# Shaping a nanobody against 8-oxo-dGTP diphosphatase 1

The nanobody covers a surface of 8-oxo-dGTP diphosphatase 1 where strands, loops and helices meet, mixing acidic and basic side chains with several tyrosines. All structures and binding effects described here are computed, not measured.

Target sequence: MILAAGKVCVIHRPDYEDWSLPKGKLDEGESHEDAALREVHEETGLRCTLGAELSPQQYVDRKGRPKTVRWWAMAVVDDEGLTPSDEVDERRWIPVAEAEALLDYEHDRALVREALASADRA

Starting nanobody: EVQLVESGGGVVQPGRSLRLSCAASGFRFSPKVMHWVRQAPGKGLEWIGNIYARGRTEYNPSLKSLVTISRDDSTNTLYLQMNSLRAEDTAIYYCARQSSFPDGLDYWGKGTLVTVSS

The two are predicted to dock like this:
């Protein structure tokens, strides 16, 4: 989850016609941290640093295999610009307080709420 | 709350056809990618295929000639047509909704049992 100036970066996926947080799978031999930074860069064009780890997500894939997804808050170091692809065709910066209405998935909305709660305490 | 209820299962003779239904409620059905998955006795889950919001389908290559997935957004209903049924098609058949992960499904129905017996 990428945060800058009170906004969160969200991506549009044309195959699903949805808005979601940037995410992806590990490559072979890759740490979770390296995979998160790589996938964010590939999907958004943003180079980031890892911040706090957020609540993990668990699901079962369509072959019945359990999966655990680790999430981090991220800060932007450099913006190389989005190169639209078949997988991601748009990115938007949305005020964190407004992002829940745009995001299509409950866990993505929960992560935004987690980030808001943490910021309010600070 | 999200509900998916499968129906149309039962005992059927080999070589026959069967159409399963999945009634969806508690979410906006029309924009969602929907899936069918089955589990034969003592086996793992086997993905059958999916259908996108505008009706494009993808199928498990091993089943592509035997199945057709369709949807009716006016009734919030997902369908699975199965043809030329064989004993190995005996399974519990589930409908499920696409999660944010391409390989993941976030809500599952209770399943409907299809038994193919000679």
């Amino acid at each position: 989850m990428i945060l800058a100036a009170g906004k969160v970066c969200v991506i549009h996926r044309p195959d699903y016609e949805d808005w979601s947080l940037p995410k992806g799978k590990l490559d072979e031999g890759e740490s979770h941290e390296d995979a998160a930074l790589r996938e964010v860069h590939e999907e958004t064009g943003l180079r980031c640093t890892l911040g706090a780890e957020l609540s993990p997500q668990q699901y079962v894939d369509r072959k019945g295999r359990p999966k655990t997804v680790r999430w981090w808050a991220m800060a932007v170091v450099d913006d190389e610009g989005l190169t639209p692809s078949d997988e991601v065709d748009e990115r938007r910066w949305i005020p964190v307080a407004e992002a829940e209405a745009l995001l299509d998935y409950e866990h993505d909305r929960a992560l935004v709420r987690e980030a808001l709660a943490s910021a309010d305490r600070a | 709350e999200v509900q998916l209820v499968e129906s149309g299962g039962g005992v059927v003779q080999p070589g026959r056809s069967l159409r399963l239904s999945c009634a969806a409620s508690g979410f906006r059905f029309s924009p969602k990618v929907m899936h069918w998955v089955r589990q034969a006795p003592g086996k793992g889950l086997e993905w059958i295929g999916n259908i996108y919001a505008r009706g494009r389908t993808e199928y498990n290559p091993s089943l592509k000639s035997l199945v057709t997935i369709s949807r009716d957004d006016s009734t919030n209903t997902l369908y699975l047509q199965m043809n030329s049924l064989r004993a190995e098609d005996t399974a519990i058949y589930y409908c499920a909704r696409q999660s944010s992960f391409p390989d993941g499904l976030d809500y599952w129905g209770k399943g409907t049992l299809v038994t193919v017996s000679s």

Residues are numbered sequentially along each chain, without an antibody numbering scheme. At the start, the binder's CDR2 meets target D15 and E17, its CDR3 stretches from target R13 and Y16 to Y59 and R62, and its framework rests against target R62 to G64. Each variant is compared with the baseline, the best design so far.

## 1. R54N

Q: Binder R54, in CDR2, forms a salt bridge with target E17. What happens with asparagine in its place?

A: Predicted binding is essentially unchanged, and the baseline stays. N54 only grazes E17, which suggests that the salt bridge adds little.

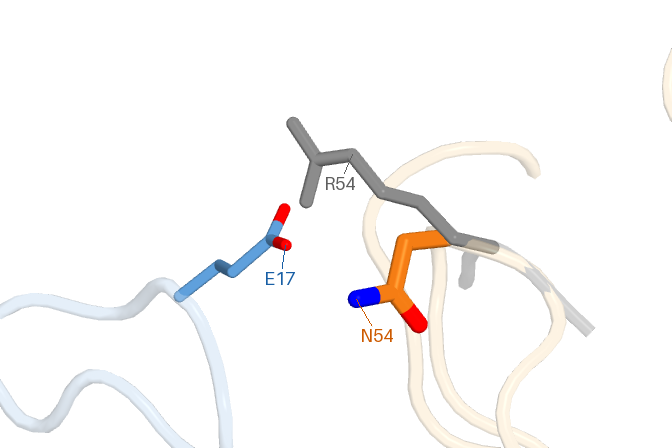
R54N beside target E17, with the old side chain gray, the new one orange and the target blue. The close-ups each come from a single predicted structure, whose polar contacts are dashed; some don't hold up in repeat predictions, and the text doesn't count them.

## 2. A53S+S99T+F101Y

Q: Binder A53 in CDR2 brushes target E17. In CDR3, S99 brushes target R13 and Y105, while F101 lies against target K23, Q57, Y59 and V69. How do these changes fare together?

A: They are computed to be strongly unfavorable and are dropped. The variant has no reliable bound position, so contacts cannot identify the cause.

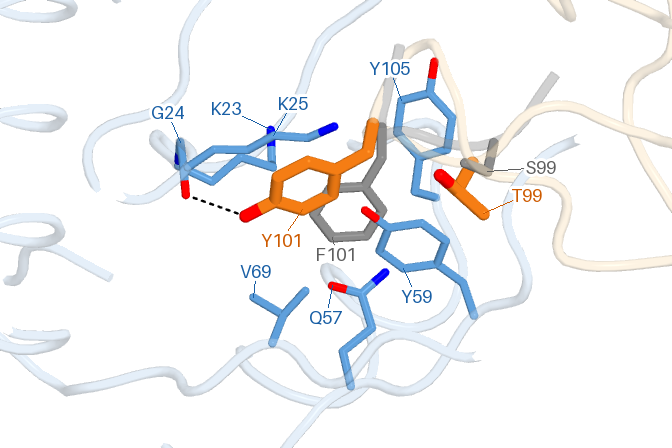
F101Y and S99T among target residues including K23, Y59 and Y105.

## 3. V33Y

Q: Binder V33, in CDR1, makes glancing contact with target D15 and Y16. What does a large aromatic side chain do here?

A: It is expected to reduce affinity, so valine stays. No dependable pose emerges, leaving the reason unclear.

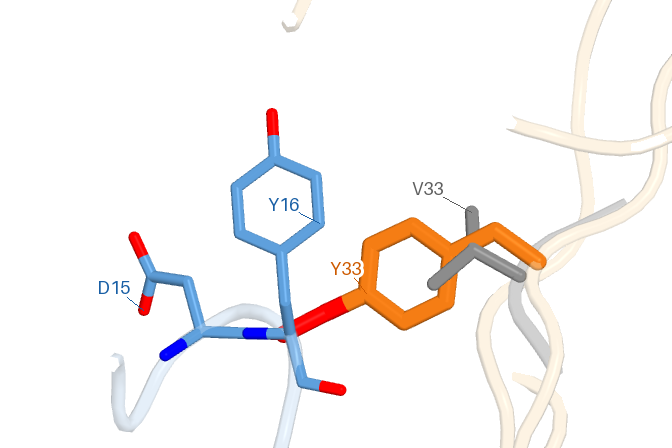
V33Y beside target D15 and Y16.

## 4. V33I+S100Y+P102I

Q: Binder V33 skims target D15 and Y16. In CDR3, S100 hydrogen-bonds through its backbone to target R13 and touches target Y105, and P102 rests on target Y16. What follows from enlarging all three?

A: Predicted binding is greatly reduced, and the baseline stands. The variant cannot be placed with confidence. Crowding or loss of proline's rigidity could be responsible, but no change is isolated.

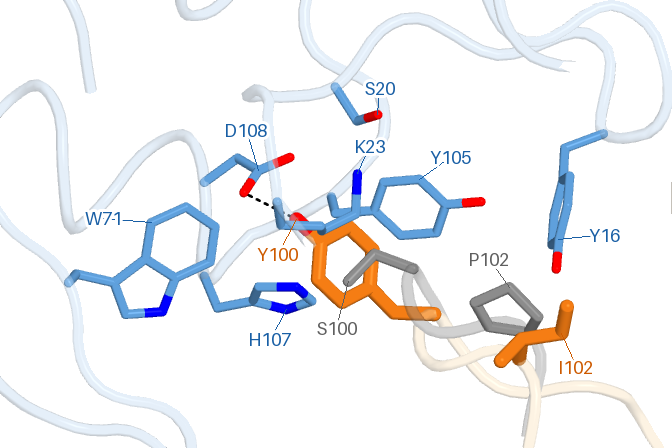
S100Y and P102I with target residues including Y16, K23 and Y105.

## 5. F29R+E58D+S99T

Q: Binder F29 in CDR1 and E58 in CDR2 have no consistent target contact, and S99 hardly reaches target R13 and Y105. What is the effect of replacing them?

A: The combination is expected to enhance affinity and becomes the baseline. R29 forms a salt bridge with target D104 and a hydrogen bond to the backbone of target A101. T99 settles against target Y59, while D58 still lacks a steady partner.

Elsewhere, binder K32 gains contacts with target E17 and D18, and binder R28 nears the like-charged target R109. Binder Q98 leaves target Y16, and binder D103 loses its salt bridge to target K67. New anchoring through CDR1 plausibly helps, although the credit belongs to the set.

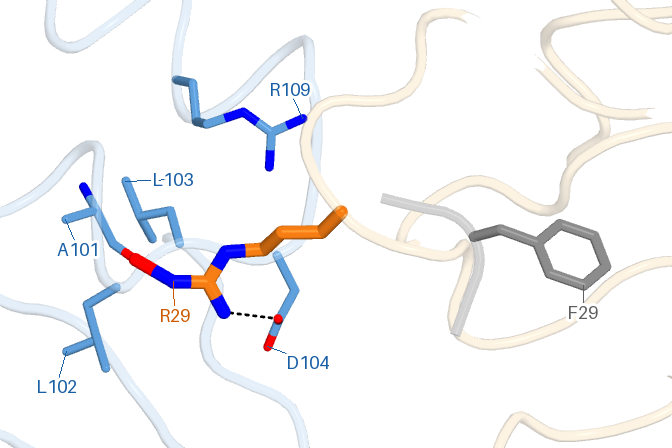
F29R near target A101, D104 and R109, with the old binder laid onto the new pose.

## 6. K32R+Y52R+S100P

Q: Binder K32, in CDR1, hydrogen-bonds to the backbone of target E17 and touches target D18 and D104. Y52, in CDR2, leans on target Y16, and binder S100 meets target R13, K23 and Y105. How do two arginines and a proline compare?

A: They are predicted to be harmful and are not kept. R32 retains only packing against E17, and R52 just grazes target D15 and Y16. P100 preserves serine's contacts, and binder D103 regains target K67. The lost contacts at binder positions 32 and 52 offer one possible explanation.

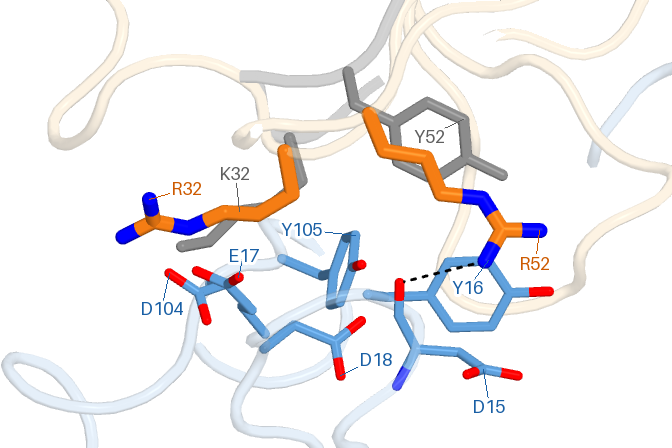
K32R and Y52R with target residues including Y16, E17, D18 and D104.

## 7. R29N

Q: Binder R29 pairs with target D104 and bonds to the backbone of target A101. What does a shorter, neutral amide do?

A: The change is computed to be about neutral, so arginine remains. N29 hydrogen-bonds to D104, suggesting that a polar contact can serve here without a positive charge.

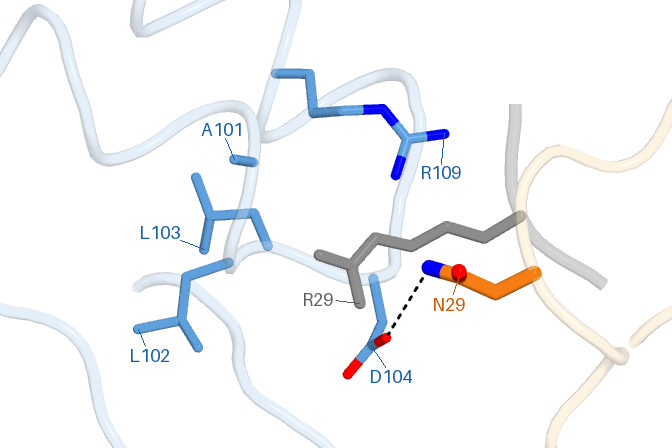
R29N near target A101, D104 and R109.

## 8. R29E+S100Q+G104I

Q: Binder R29 engages target A101 and D104, and binder S100 meets target R13, K23 and Y105. G104, in CDR3, skims target Y59 and V60. How does this set perform?

A: Predicted binding is reduced, and the baseline holds. E29 forms a salt bridge with target R109 but sits near the acidic D104. Q100 adds hydrogen bonds to target Q57 and D108, and I104 presses on target Y59, D61 and K67. Binder P102 loses target Y16, and binder F101 trades target G24 and K25 for W71. Charge repulsion or a displaced CDR3 may outweigh the gains.

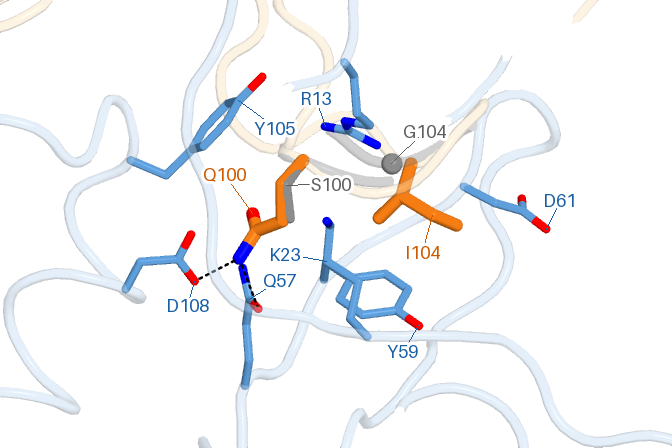
S100Q and G104I with target residues including Q57, Y59, D61 and D108.

## 9. S100Q

Q: Binder S100 bonds to target R13 and lies against target K23 and Y105. What does glutamine do on its own?

A: It is predicted to be harmless but no better, and serine stays. Q100 again bonds to target Q57 and D108, while binder F101 again exchanges target G24 and K25 for W71, so gains and losses may cancel. The decline in variant 8 therefore probably involves R29E, G104I or both.

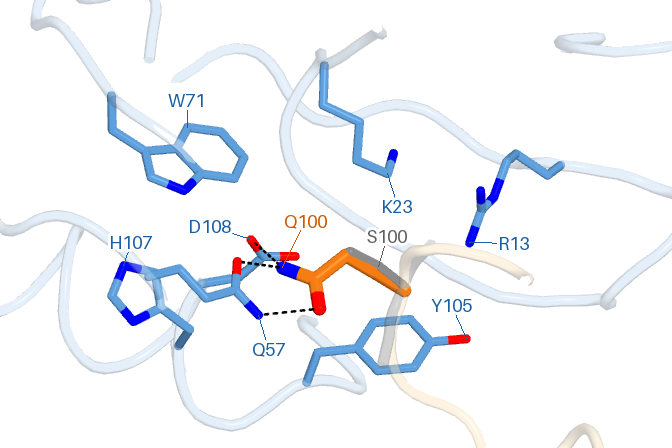
S100Q with target residues including R13, Q57 and D108.

## 10. V33Y

Q: In the current baseline, binder V33 rests against target Y16. How does tyrosine fare?

A: Predicted binding is improved, and Y33 joins the baseline. It also lies against Y16. Binder K32 gains a salt bridge with target D104 and binder R97 reaches target E106. Binder R28 moves away from the like-charged target R109, while binder R54 and L105 lose some packing.

The same change is computed to be unfavorable in variant 3. The changes from variant 5 presumably seat the nanobody in a way that accommodates the ring.

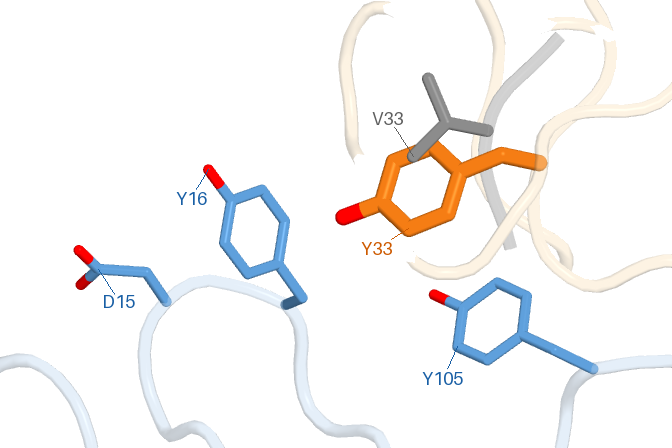
V33Y with target D15, Y16 and Y105.

## 11. L105D

Q: Binder L105, in CDR3, shares a backbone-to-backbone hydrogen bond with target V60. What happens when it becomes aspartate?

A: The change is expected to reduce affinity sharply and is discarded. No trustworthy pose is found. Leucine may support the loop's shape, or a charge may be costly to bury here.

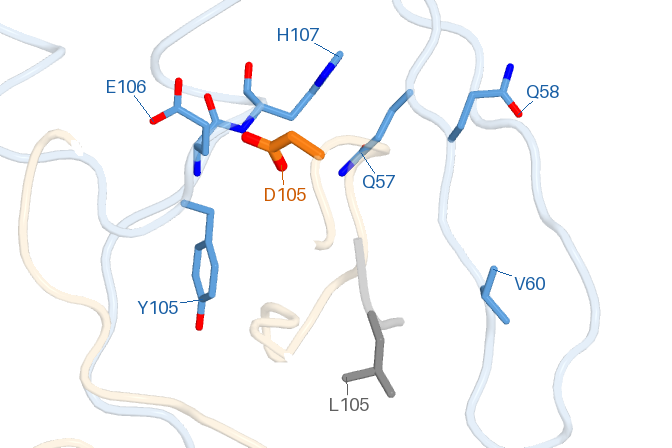
L105D near target Q58, V60 and E106, with the variant laid onto the earlier design's pose.

## 12. K32A+Y52L+G104Y

Q: Binder K32 contacts the acidic target residues E17, D18 and D104. Binder Y52 lightly touches target Y16 and E17, as binder G104 does target Y59 and V60. What comes of changing all three?

A: The set is predicted to be very harmful and is left behind. The pose shifts: A32 only packs against E17, L52 meets target D15, and Y104 meets Y59. Binder R29 loses its hydrogen bonds to the target backbone, although binder R28 and R97 gain others. Removing lysine from an acidic patch and adding bulk in place of glycine are both plausible causes.

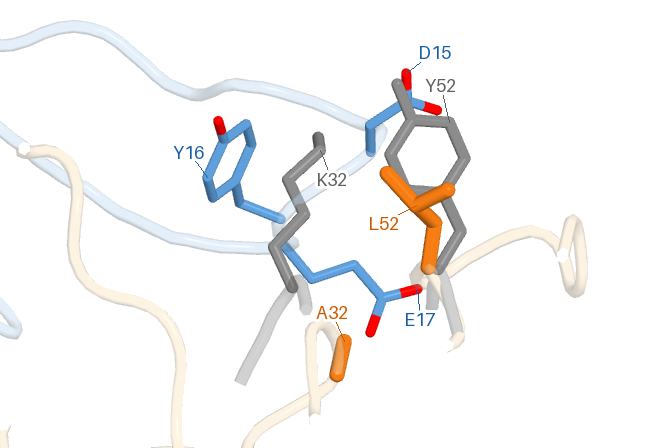
K32A and Y52L near target D15, Y16 and E17, with the old binder laid onto the new pose.

## 13. Y52Q

Q: Binder Y52 makes only faint contact with target Y16 and E17. How does glutamine compare?

A: It is computed to be favorable and enters the baseline. Q52 hydrogen-bonds to E17 and the backbone of Y16. Binder R28 also gains contact with target R113, and binder D106 with target Y59. A flexible amide seems to match this polar edge better than the ring does.

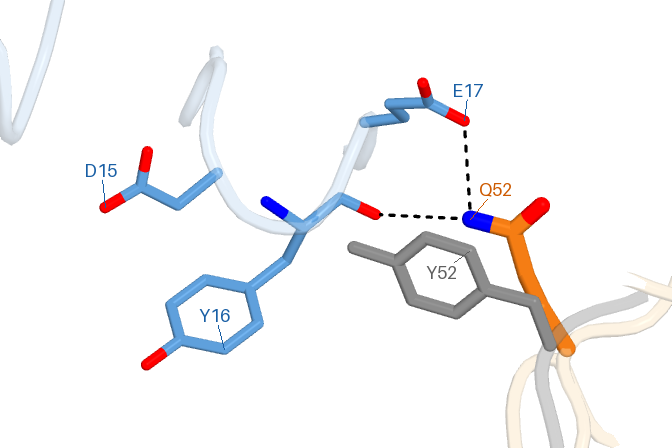
Y52Q beside target D15, Y16 and E17.

## 14. Y33F+F101I+D103K

Q: Binder Y33 lies on target Y16 and bonds to its backbone. Binder F101 nestles among target K23, G24, K25, Y59 and V69. D103, in CDR3, pairs with target K25, sits near target D61 and shares a backbone hydrogen bond with target R62. What do the replacements bring?

A: Predicted binding is greatly reduced, so none is kept. F33 touches target Y16 and Y105 but lacks the hydrogen bond. I101 keeps only Y59, and K103 holds R62 but loses K25. Binder K32 also loses its salt bridge, and binder Q52 its bond to target E17. Any of these losses could contribute.

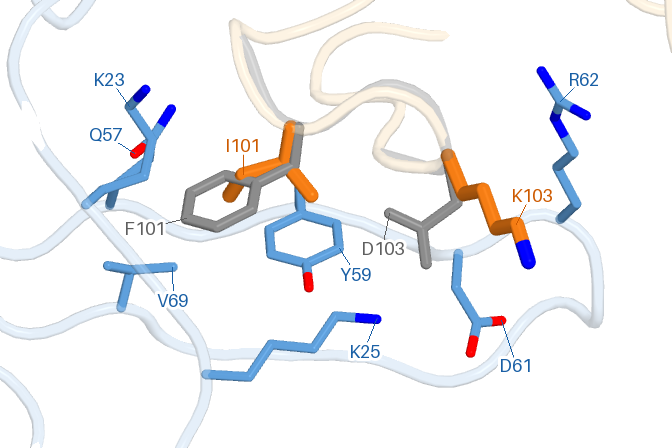
F101I and D103K with target residues including K23, K25, Y59 and R62.

## 15. S100W

Q: Binder S100 sits against target K23 and Y105, with its backbone bonded to target R13. What does tryptophan do here?

A: It is computed to be strongly unfavorable, and serine remains. W100 keeps those contacts and adds packing with target R13 and S20, plus a hydrogen bond to S20. In CDR1, R29 gains a salt bridge to target D104 but loses target E100 and R109, and R28 loses target R113. The contacts do not fully explain so large a drop, though the bulky ring may strain the fit.

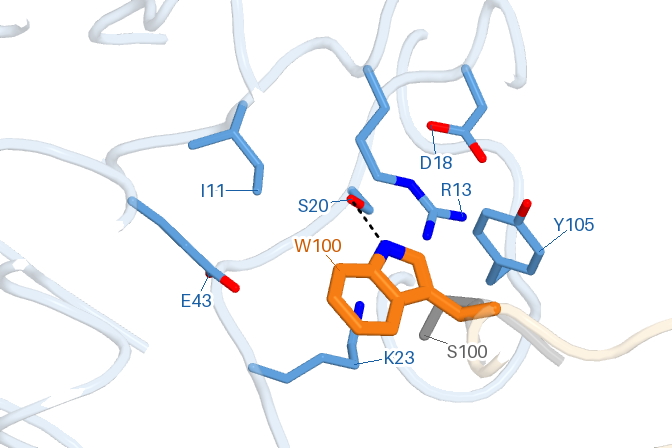
S100W with target residues including R13, S20, K23 and Y105.

## 16. F101Y

Q: Binder F101 touches target K23, G24, K25, Y59 and V69. What is the effect of adding a hydroxyl?

A: Predicted binding is about the same, and phenylalanine stays. Y101 preserves the packing and hydrogen-bonds to the backbone of G24, perhaps just repaying the cost of taking the hydroxyl out of water. F101Y alone thus seems an unlikely cause of the result in variant 2, although the baseline differs.

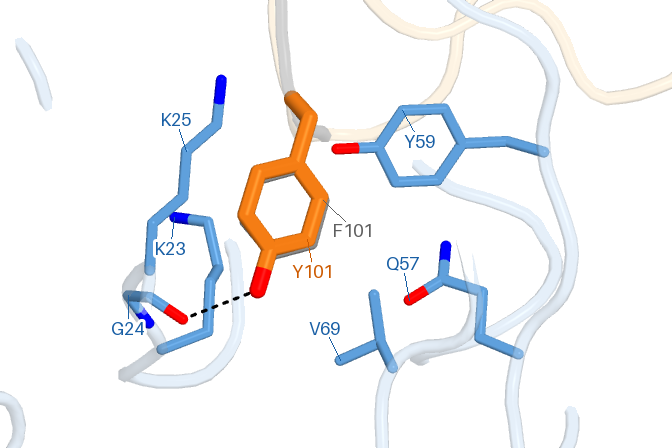
F101Y with target residues including K23, G24, K25 and Y59.

## 17. Y33V

Q: Binder Y33 rests on target Y16 and hydrogen-bonds to its backbone. What happens on returning to valine?

A: The reversal is expected to reduce affinity, so tyrosine is retained. V33 merely grazes target Y105, and binder Q52 loses its hydrogen bonds to target Y16 and E17. Tyrosine appears both to hold the target and to help position Q52.

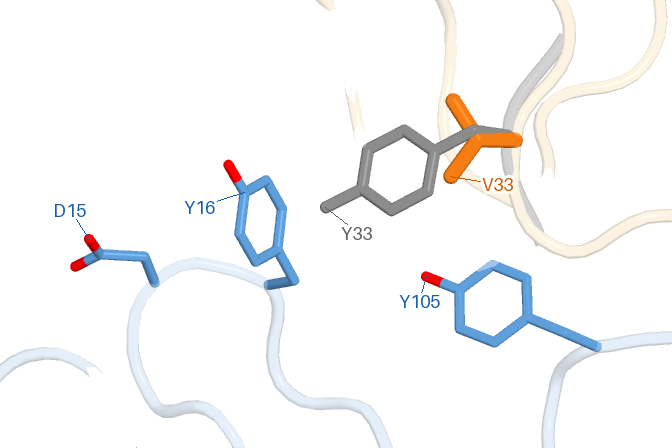
Y33V with target D15, Y16 and Y105.

## The resulting design

The best design carries F29R+V33Y+Y52Q+E58D+S99T. Its predicted binding is greatly improved over the start, and its interface is modelled with confidence.

Final sequence: EVQLVESGGGVVQPGRSLRLSCAASGFRRSPKYMHWVRQAPGKGLEWIGNIQARGRTDYNPSLKSLVTISRDDSTNTLYLQMNSLRAEDTAIYYCARQTSFPDGLDYWGKGTLVTVSS

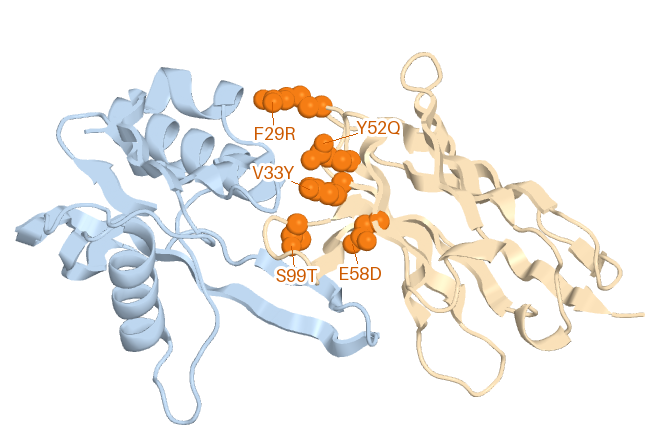
The final complex, with the target pale blue, the binder pale orange and the side chains that differ from the start as orange spheres.

## What this target wants from a binder

Along target Y16 to D18, the predictions favor side chains that can hydrogen-bond to the backbone: binder K32, Y33 and Q52. The lysine also pairs with target D104, and the tyrosine is predicted to help only with F29R+E58D+S99T in place. At binder position 29, arginine and asparagine serve about equally.

In CDR3, the predictions favor phenylalanine or tyrosine at 101, between target K23 and Y59, and serine or glutamine at 100. They support keeping binder L105 and, more tentatively, P102 against target Y16 and the acidic D103 opposite target K25.

The clearest things to avoid are tryptophan at binder position 100 and aspartate at 105. Replacing binder K32, enlarging G104 or reversing the charge at 29 or 103 is also suspect, though these changes appear only in combinations. Extra contacts alone do not ensure better predicted binding, so judge each change by what its neighbors gain and lose as well.